Biochemist: What surface does this nanobody cover on its target, restriction endonuclease subunit S from Enterobacterales?

Target: MSWPMVKLGDVLSIIRGITFKPNDQVEPLSEGSTIVMRTKNVQRSGLDISDLIAVPNSFIKRDEQYLRPEDMLISSANSWDLVGKISFIEKLPANSTAGGFISIIRAKKEKVIPKYLYYWLPLEHT

Starting nanobody: EVQLVESGGGVVQPGGSLRLSCVASRIDFSDYAMAWYRQTPGNQRDWLATITYNDQTKYADSVKGRFTVSRDNAKNTVYLQMNSLRPEDTALYYCRDLILNYWGQGTLVTVSS

The predicted pose of the binder on its target:
Amino acid sequence: MSWPMVKLGDVLSIIRGITFKPNDQVEPLSEGSTIVMRTKNVQRSGLDISDLIAVPNSFIKRDEQYLRPEDMLISSANSWDLVGKISFIEKLPANSTAGGFISIIRAKKEKVIPKYLYYWLPLEHT
Amino acid sequence: EVQLVESGGGVVQPGGSLRLSCVASRIDFSDYAMAWYRQTPGNQRDWLATITYNDQTKYADSVKGRFTVSRDNAKNTVYLQMNSLRPEDTALYYCRDLILNYWGQGTLVTVSS
């Protein structure tokens, strides 16, 4: 069974990651900072939080860009070995957002249970 | 609705100690990052300390070495141990859930002789 684009729009939102430059980075967990999840943080086994960066809170322009538990992150990279990686967020180390090569997939909870949506995404077979 | 309730504020002499508590309802702290802030009248809230779900901590320079943040997941509580208190530590102290962006109502700490 495939997921048509119209039906997916009824059960999920896709939110683009923020834009920032290397010089915009600040120390993680510092005052007024938000952690930025990058392609290296998005693994099939979940978020890898061993190497984090952050930006000032002013870089988050919309509240929806803040990550929430039960969000899914999908990375798209130029390397075939990174294409289609998706992480289901169970926990976040602090207030966080996604970087420019990451999309946030957020279930519309009144329509679908988020973890079931994660099981139905066929990214590992692409 | 998530509710955060701070307690443990009061009047203390300079050099004294207080332990603040923040108890959450309707969320499980074991999955969340928590922070402490303080505010004096007419000023923005100042960040003091953060604790992650896996117990990593970070402190503002003004309180480093004097304040310690900790958590007890079984009691759904985060603590701020404040030692070597100074008159400039007088403020309203808030806890905050950094993930869901909820704030407590605050607990007042007054440091005076």
């Amino acid at each position: 069974m495939s997921w048509p684009m119209v039906k997916l729009g009824d059960v999920l939102s896709i939110i683009r990651g923020i834009t920032f430059k290397p010089n915009d980075q600040v120390e993680p967990l510092s005052e007024g900072s938000t952690i930025v999840m990058r392609t290296k943080n998005v693994q099939r086994s979940g978020l890898d939080i061993s190497d984090l960066i952050a930006v000032p809170n002013s870089f988050i322009k919309r509240d929806e860009q803040y990550l929430r538990p039960e969000d899914m992150l999908i990375s798209s990279a130029n390397s075939w070995d990174l294409v289609g990686k998706i992480s289901f967020i169970e926990k976040l180390p602090a207030n966080s957002t996604a970087g420019g090569f990451i999309s946030i997939i957020r279930a519309k909870k009144e329509k679908v249970i988020p973890k079931y949506l994660y099981y139905w995404l066929p990214l590992e077979h692409t | 609705e998530v509710q955060l309730v701070e307690s443990g504020g009061g009047v203390v002499q300079p050099g004294g100690s207080l332990r603040l508590s923040c108890v959450a309802s309707r969320i499980d702290f074991s999955d969340y990052a928590m922070a402490w802030y303080r505010q004096t009248p007419g000023n923005q809230r100042d960040w003091l300390a953060t604790i992650t779900y896996n117990d990593q901590t970070k402190y503002a320079d003004s309180v480093k070495g004097r304040f310690t943040v900790s958590r007890d997941n079984a009691k759904n509580t985060v603590y701020l141990q404040m030692n070597s208190l100074r008159p400039e530590d007088t403020a309203l102290y808030y806890c905050r859930d950094l993930i869901l962006n909820y704030w407590g109502q605050g607990t007042l700490v007054t440091v005076s002789s």

Structural biologist: Mostly loops, around target Leu29 to Glu31, Ile49, Pro69 and Lys91 to Asn95. Every structure and outcome here is a computed prediction, with no laboratory measurement behind it. Numbering runs sequentially along each chain, without an antibody scheme.

Biochemist: Swaps are always in the binder, each step judged against the current lead. What does p.Leu98Asp do?

Structural biologist: Leu98, in CDR3, grazes target Ala94 and Asn95. Predicted binding is weaker, with no reliable placement of the binder. A charge may be unwelcome beside these uncharged residues.

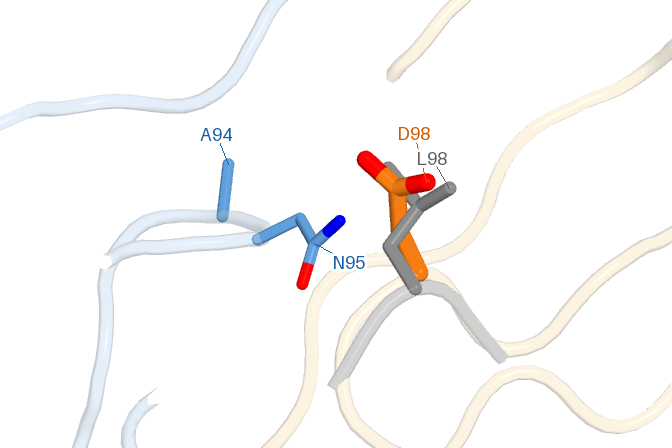
The p.Leu98Asp swap near target Ala94 and Asn95, with the old side chain gray, the new one orange and target residues blue. Each close-up shows one of several predicted models, with close polar atoms joined by dashes; the text goes by what most predictions agree on, which may be fewer bonds.

Biochemist: And p.Asn54Tyr/p.Leu98Trp?

Structural biologist: Asn54, in CDR2, brushes target Ile49, while Leu98 skims Ala94 and Asn95. The pair weakens predicted binding and leaves the pose uncertain. Either ring might be too bulky.

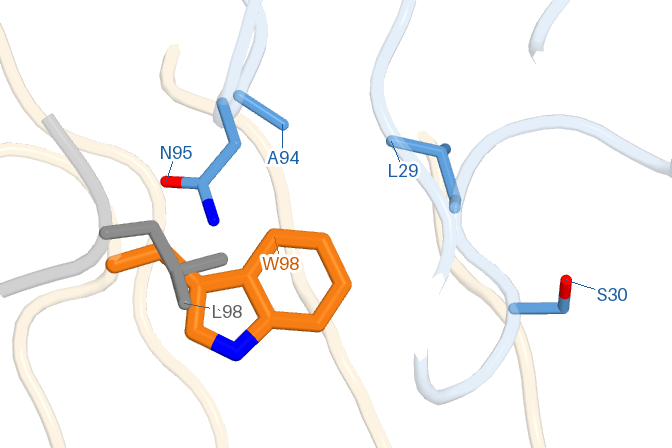
The p.Leu98Trp swap with target Leu29, Ser30, Ala94 and Asn95.

Biochemist: What about subtler changes, p.Tyr53Phe/p.Leu98Ile?

Structural biologist: Tyr53, in CDR2, nestles against target Ile49, Lys91, Leu92 and Pro93; Leu98 is peripheral. Again predicted binding is weaker. With no dependable pose, I can't separate the lost hydroxyl from the altered branching.

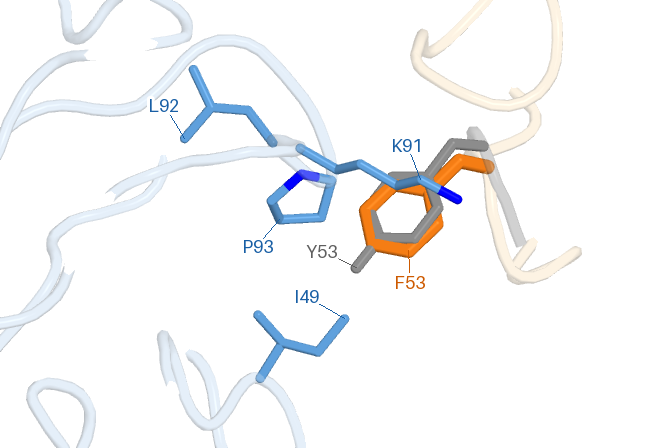
The p.Tyr53Phe swap with target Ile49, Lys91, Leu92 and Pro93.

Biochemist: How does p.Asp31His/p.Thr52Glu fare?

Structural biologist: Asp31, in CDR1, forms a salt bridge with target Lys91, and Thr52, in CDR2, rests on Leu29 and Pro93. Predicted binding is much weaker, and the arrangement is unresolved. Removing a charge pair or putting a carboxylate against nonpolar residues could each be costly.

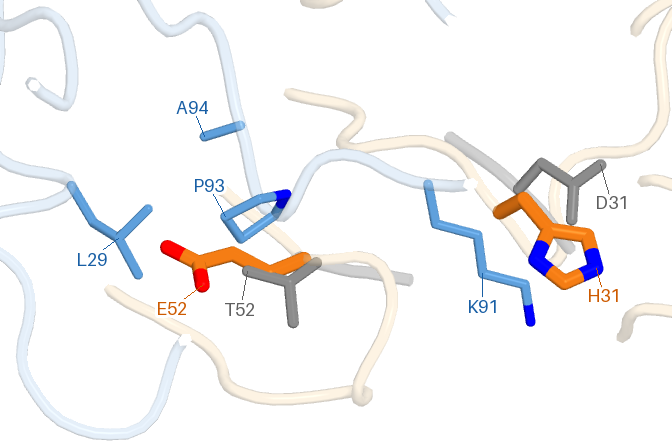
The p.Asp31His/p.Thr52Glu variant laid onto the earlier pose, near target Leu29, Lys91 and Pro93.

Biochemist: What happens with p.Ala33Phe/p.Leu100Trp?

Structural biologist: Ala33, in CDR1, sits against target Ala94, and Leu100, in CDR3, just reaches Pro69. Much weaker binding is predicted, without a trustworthy pose. A ring may not fit where a methyl sat, though either swap could be responsible.

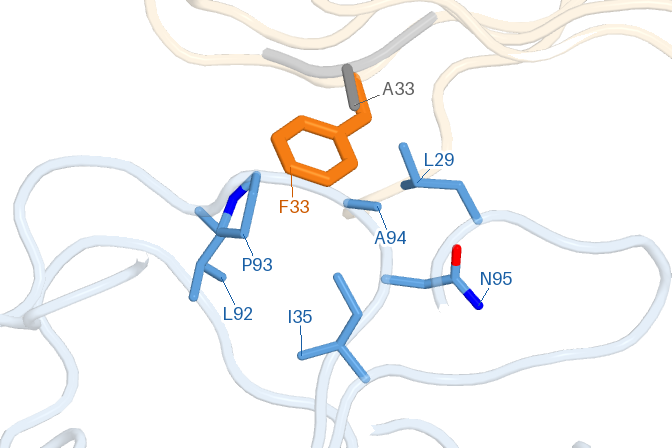
The p.Ala33Phe swap laid onto the earlier pose, near target Leu92, Pro93 and Ala94.

Biochemist: And p.Thr52Met/p.Lys58Asn, both in CDR2?

Structural biologist: Thr52 meets target Leu29 and Pro93; Lys58 lies along Leu29 and Ser30 and pairs with Glu27. Predicted binding comes out weaker, the placement doubtful. Methionine's length or the missing charge might matter.

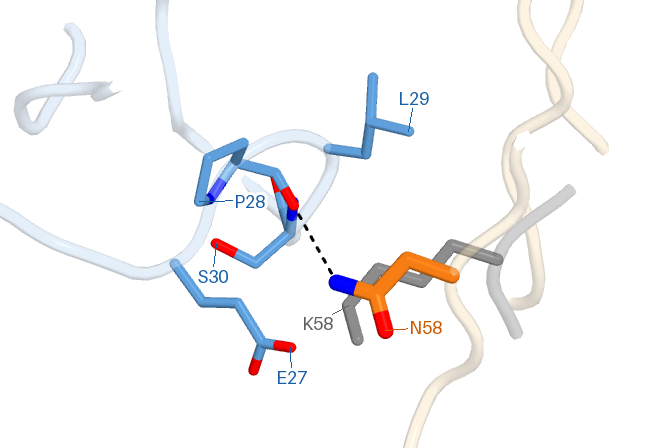
The p.Lys58Asn swap beside target Glu27 to Ser30.

Biochemist: What about p.Thr52Ser alone?

Structural biologist: That trims a methyl from the residue touching target Leu29 and Pro93. Predicted binding is weaker, and no pose is convincing. Threonine's compact branch probably suits those nonpolar neighbors.

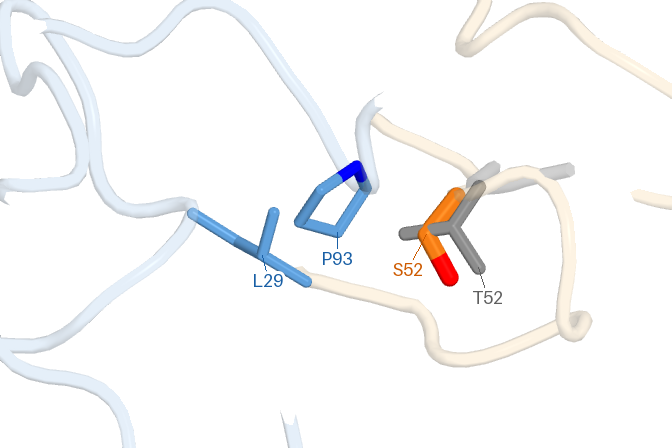
The p.Thr52Ser swap with target Leu29 and Pro93.

Biochemist: Where does p.Tyr59Val/p.Leu100Trp lead?

Structural biologist: Tyr59, in CDR2, has no consistent target contact, and Leu100 grazes Pro69. Predicted binding is stronger, making this the current lead. Trp100 lies against target Arg68 and Pro69, while Val59 stays uninvolved. A broad ring suits proline and arginine, although the swaps aren't separated. This also points to Phe33 as the earlier problem.

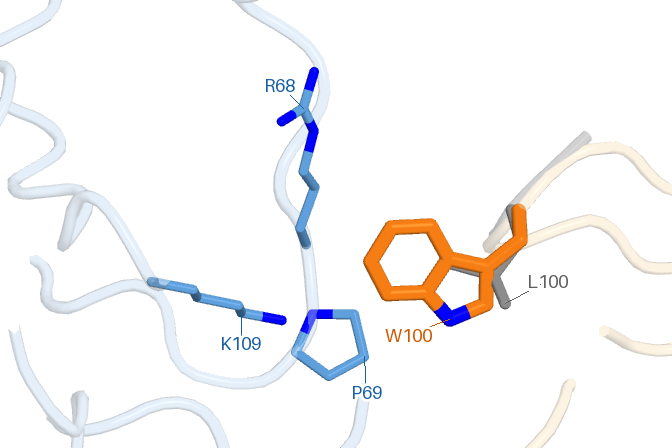
The p.Leu100Trp swap with target Arg68, Pro69 and Lys109.

Biochemist: From there, what does p.Asp31Leu/p.Trp100Gly do?

Structural biologist: Asp31 now touches target Lys91 without a steady salt bridge, and Trp100 covers Arg68 and Pro69. The result is weaker predicted binding. Leu31 still meets Lys91, but Gly100 holds nothing, and binder Ile99 loses Pro69 and Leu92. New framework contacts, Tyr37 hydrogen bonding to target Glu31 and Trp47 reaching Ser30, apparently can't compensate.

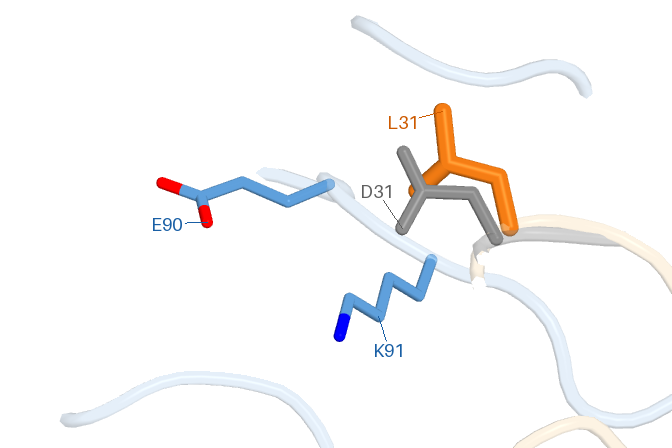
The p.Asp31Leu swap with target Glu90 and Lys91.

Biochemist: And p.Asp31Val by itself?

Structural biologist: Asp31 leans on target Lys91. Predicted binding is essentially unchanged, so the current lead stays. Val31 keeps that contact, suggesting that the charge is dispensable here and that losing tryptophan explains the previous step.

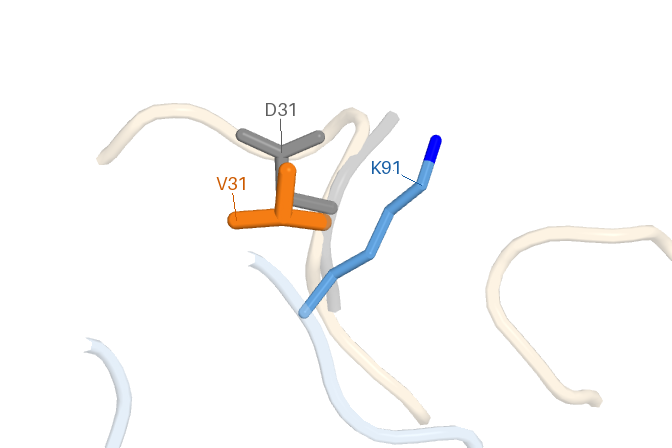
The p.Asp31Val swap with target Lys91.

Biochemist: How about p.Tyr53Trp/p.Asn54Arg?

Structural biologist: Tyr53 spans target Ile49 and Lys91 to Pro93, and Asn54 skims Ile49. Predicted binding becomes much weaker, with no settled pose. Tryptophan may overfill the tyrosine's site, but arginine could contribute too.

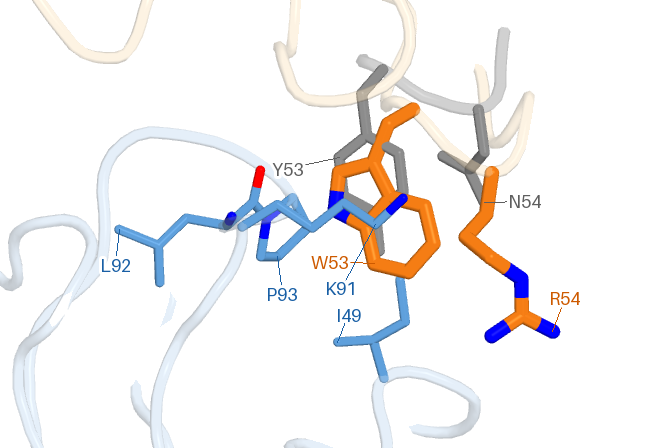
The p.Tyr53Trp/p.Asn54Arg swaps with target Ile49, Lys91, Leu92 and Pro93.

Biochemist: And p.Gln56Phe/p.Leu98Ile?

Structural biologist: Gln56, in CDR2, lightly touches target Leu29, as Leu98 does Asn95. This gives much weaker predicted binding and an unreliable pose. Those slight contacts don't explain it.

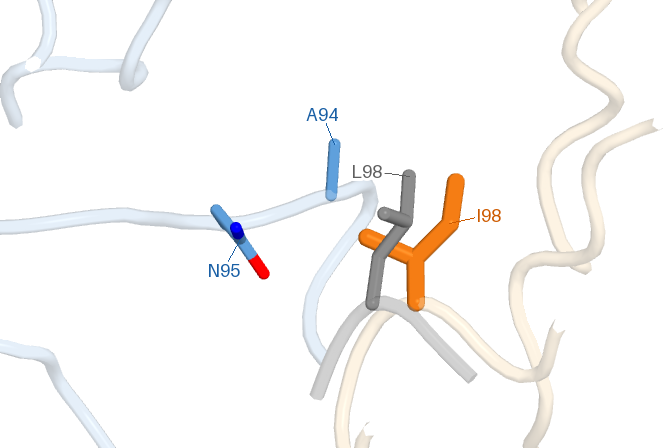
The p.Leu98Ile swap with target Ala94 and Asn95.

Biochemist: What comes of p.Asn54Asp/p.Gln56Arg?

Structural biologist: Asn54 and Gln56 only brush target Ile49 and Leu29, respectively. Stronger binding is predicted, and both swaps enter the current lead. Asp54 remains marginal, while Arg56 lies against Ile49 and hydrogen bonds to its backbone. Arginine's reach and donor groups plausibly help, though aspartate's share is unknown.

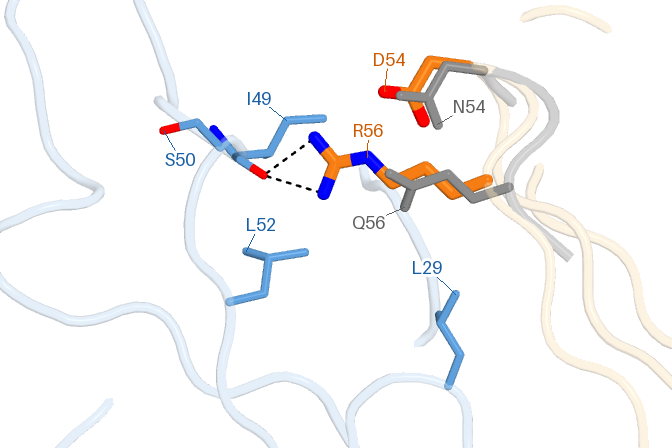
The p.Asn54Asp/p.Gln56Arg swaps with target Leu29, Ile49, Ser50 and Leu52.

Biochemist: What about p.Leu98Ile/p.Trp100Gly?

Structural biologist: Leu98 grazes target Ala94 and Asn95, and Trp100 rests on Arg68 and Pro69. Predicted binding is much weaker. Ile98 settles against Asn95 and binder Asp31 regains its salt bridge, but Gly100 has no lasting contact and binder Ala33 loses Ala94. The missing ring is a likely cause, though every design with Ile98 has also fared worse.

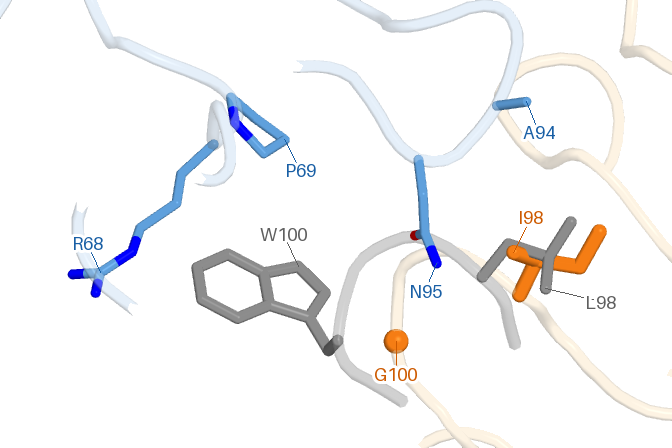
The p.Leu98Ile/p.Trp100Gly swaps with target Arg68, Pro69, Ala94 and Asn95.

Biochemist: And p.Asp31Phe/p.Ile99Tyr?

Structural biologist: Asp31 meets target Lys91, while Ile99, in CDR3, fits against Pro69, Leu92 and Ala94. The pair makes predicted binding much weaker and the placement unclear. Since position 31 tolerates valine, I suspect crowding by Tyr99, without clearing Phe31.

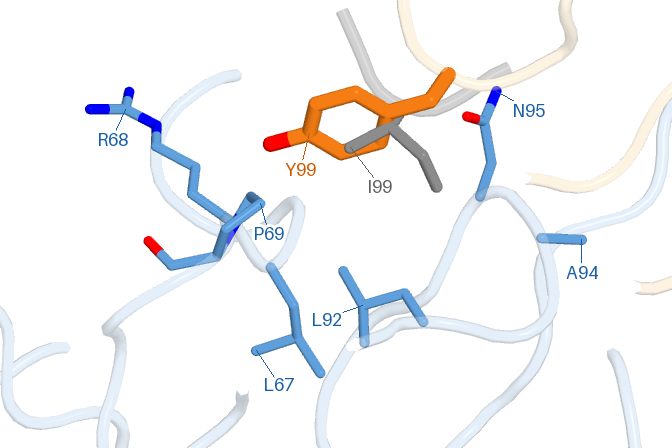
The p.Ile99Tyr swap among target Arg68, Pro69, Leu92 and Ala94.

Biochemist: What does p.Lys58Gly do?

Structural biologist: In the current lead, Lys58 lies on target Leu29 and Ser30, without its original salt bridge. Predicted binding is stronger, so the swap is kept. Gly58 only skims Leu29, but binder Trp47 gains Leu29 and Ser30, and Asp31 pairs with Lys91 again. Removing the long side chain may let this target loop approach the framework tryptophan.

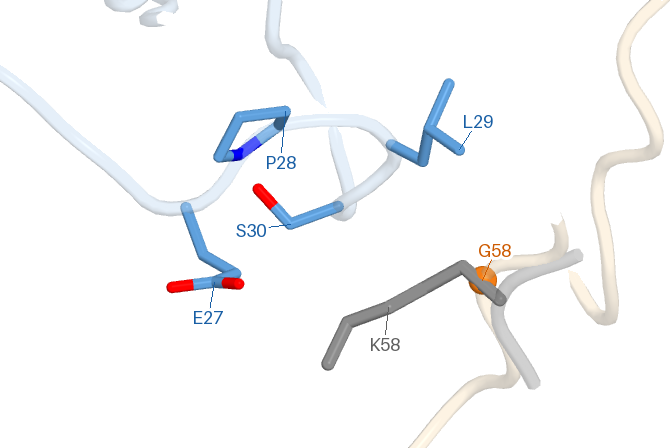
The p.Lys58Gly swap beside target Glu27 to Ser30.

Biochemist: Which design comes out best overall?

Structural biologist: The one carrying p.Asn54Asp/p.Gln56Arg/p.Lys58Gly/p.Tyr59Val/p.Leu100Trp. Its predicted binding is much stronger than the starting nanobody's, and its interface is modelled with confidence.

Final nanobody: EVQLVESGGGVVQPGGSLRLSCVASRIDFSDYAMAWYRQTPGNQRDWLATITYDDRTGVADSVKGRFTVSRDNAKNTVYLQMNSLRPEDTALYYCRDLIWNYWGQGTLVTVSS

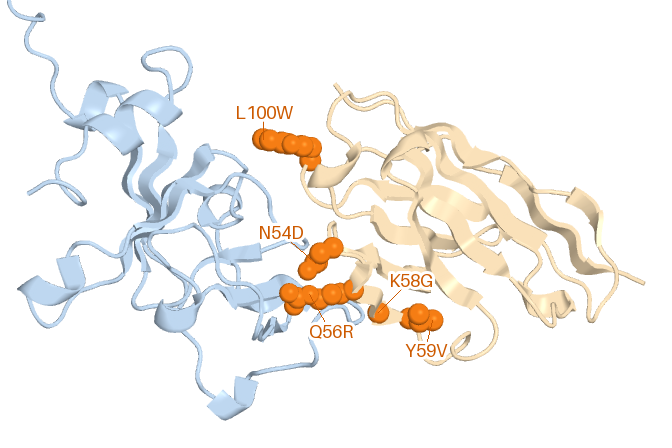
The whole final complex, with the target pale blue, the binder pale orange and side chains that differ from the start as orange spheres.

Biochemist: So what does this target want from a binder?

Structural biologist: The predictions favor close, largely nonpolar contact with its loops. Binder Tyr53 covers target Ile49 and Lys91 to Pro93, compact Thr52 meets Leu29 and Pro93, and Ala33 and Ile99 share Ala94. They favor a broad ring at binder position 100 against target Arg68 and Pro69, a long hydrogen bond donor at 56 for the Ile49 backbone, and glycine at 58, with Trp47 meeting target Leu29 to Glu31. Binder position 31 accepts aspartate or valine beside Lys91.

They disfavor serine at binder position 52 and aspartate at 98, where no replacement improves on leucine. Larger rings at 33, 53 or 99 and glycine at 100 also look worth avoiding, though that evidence comes only from paired swaps.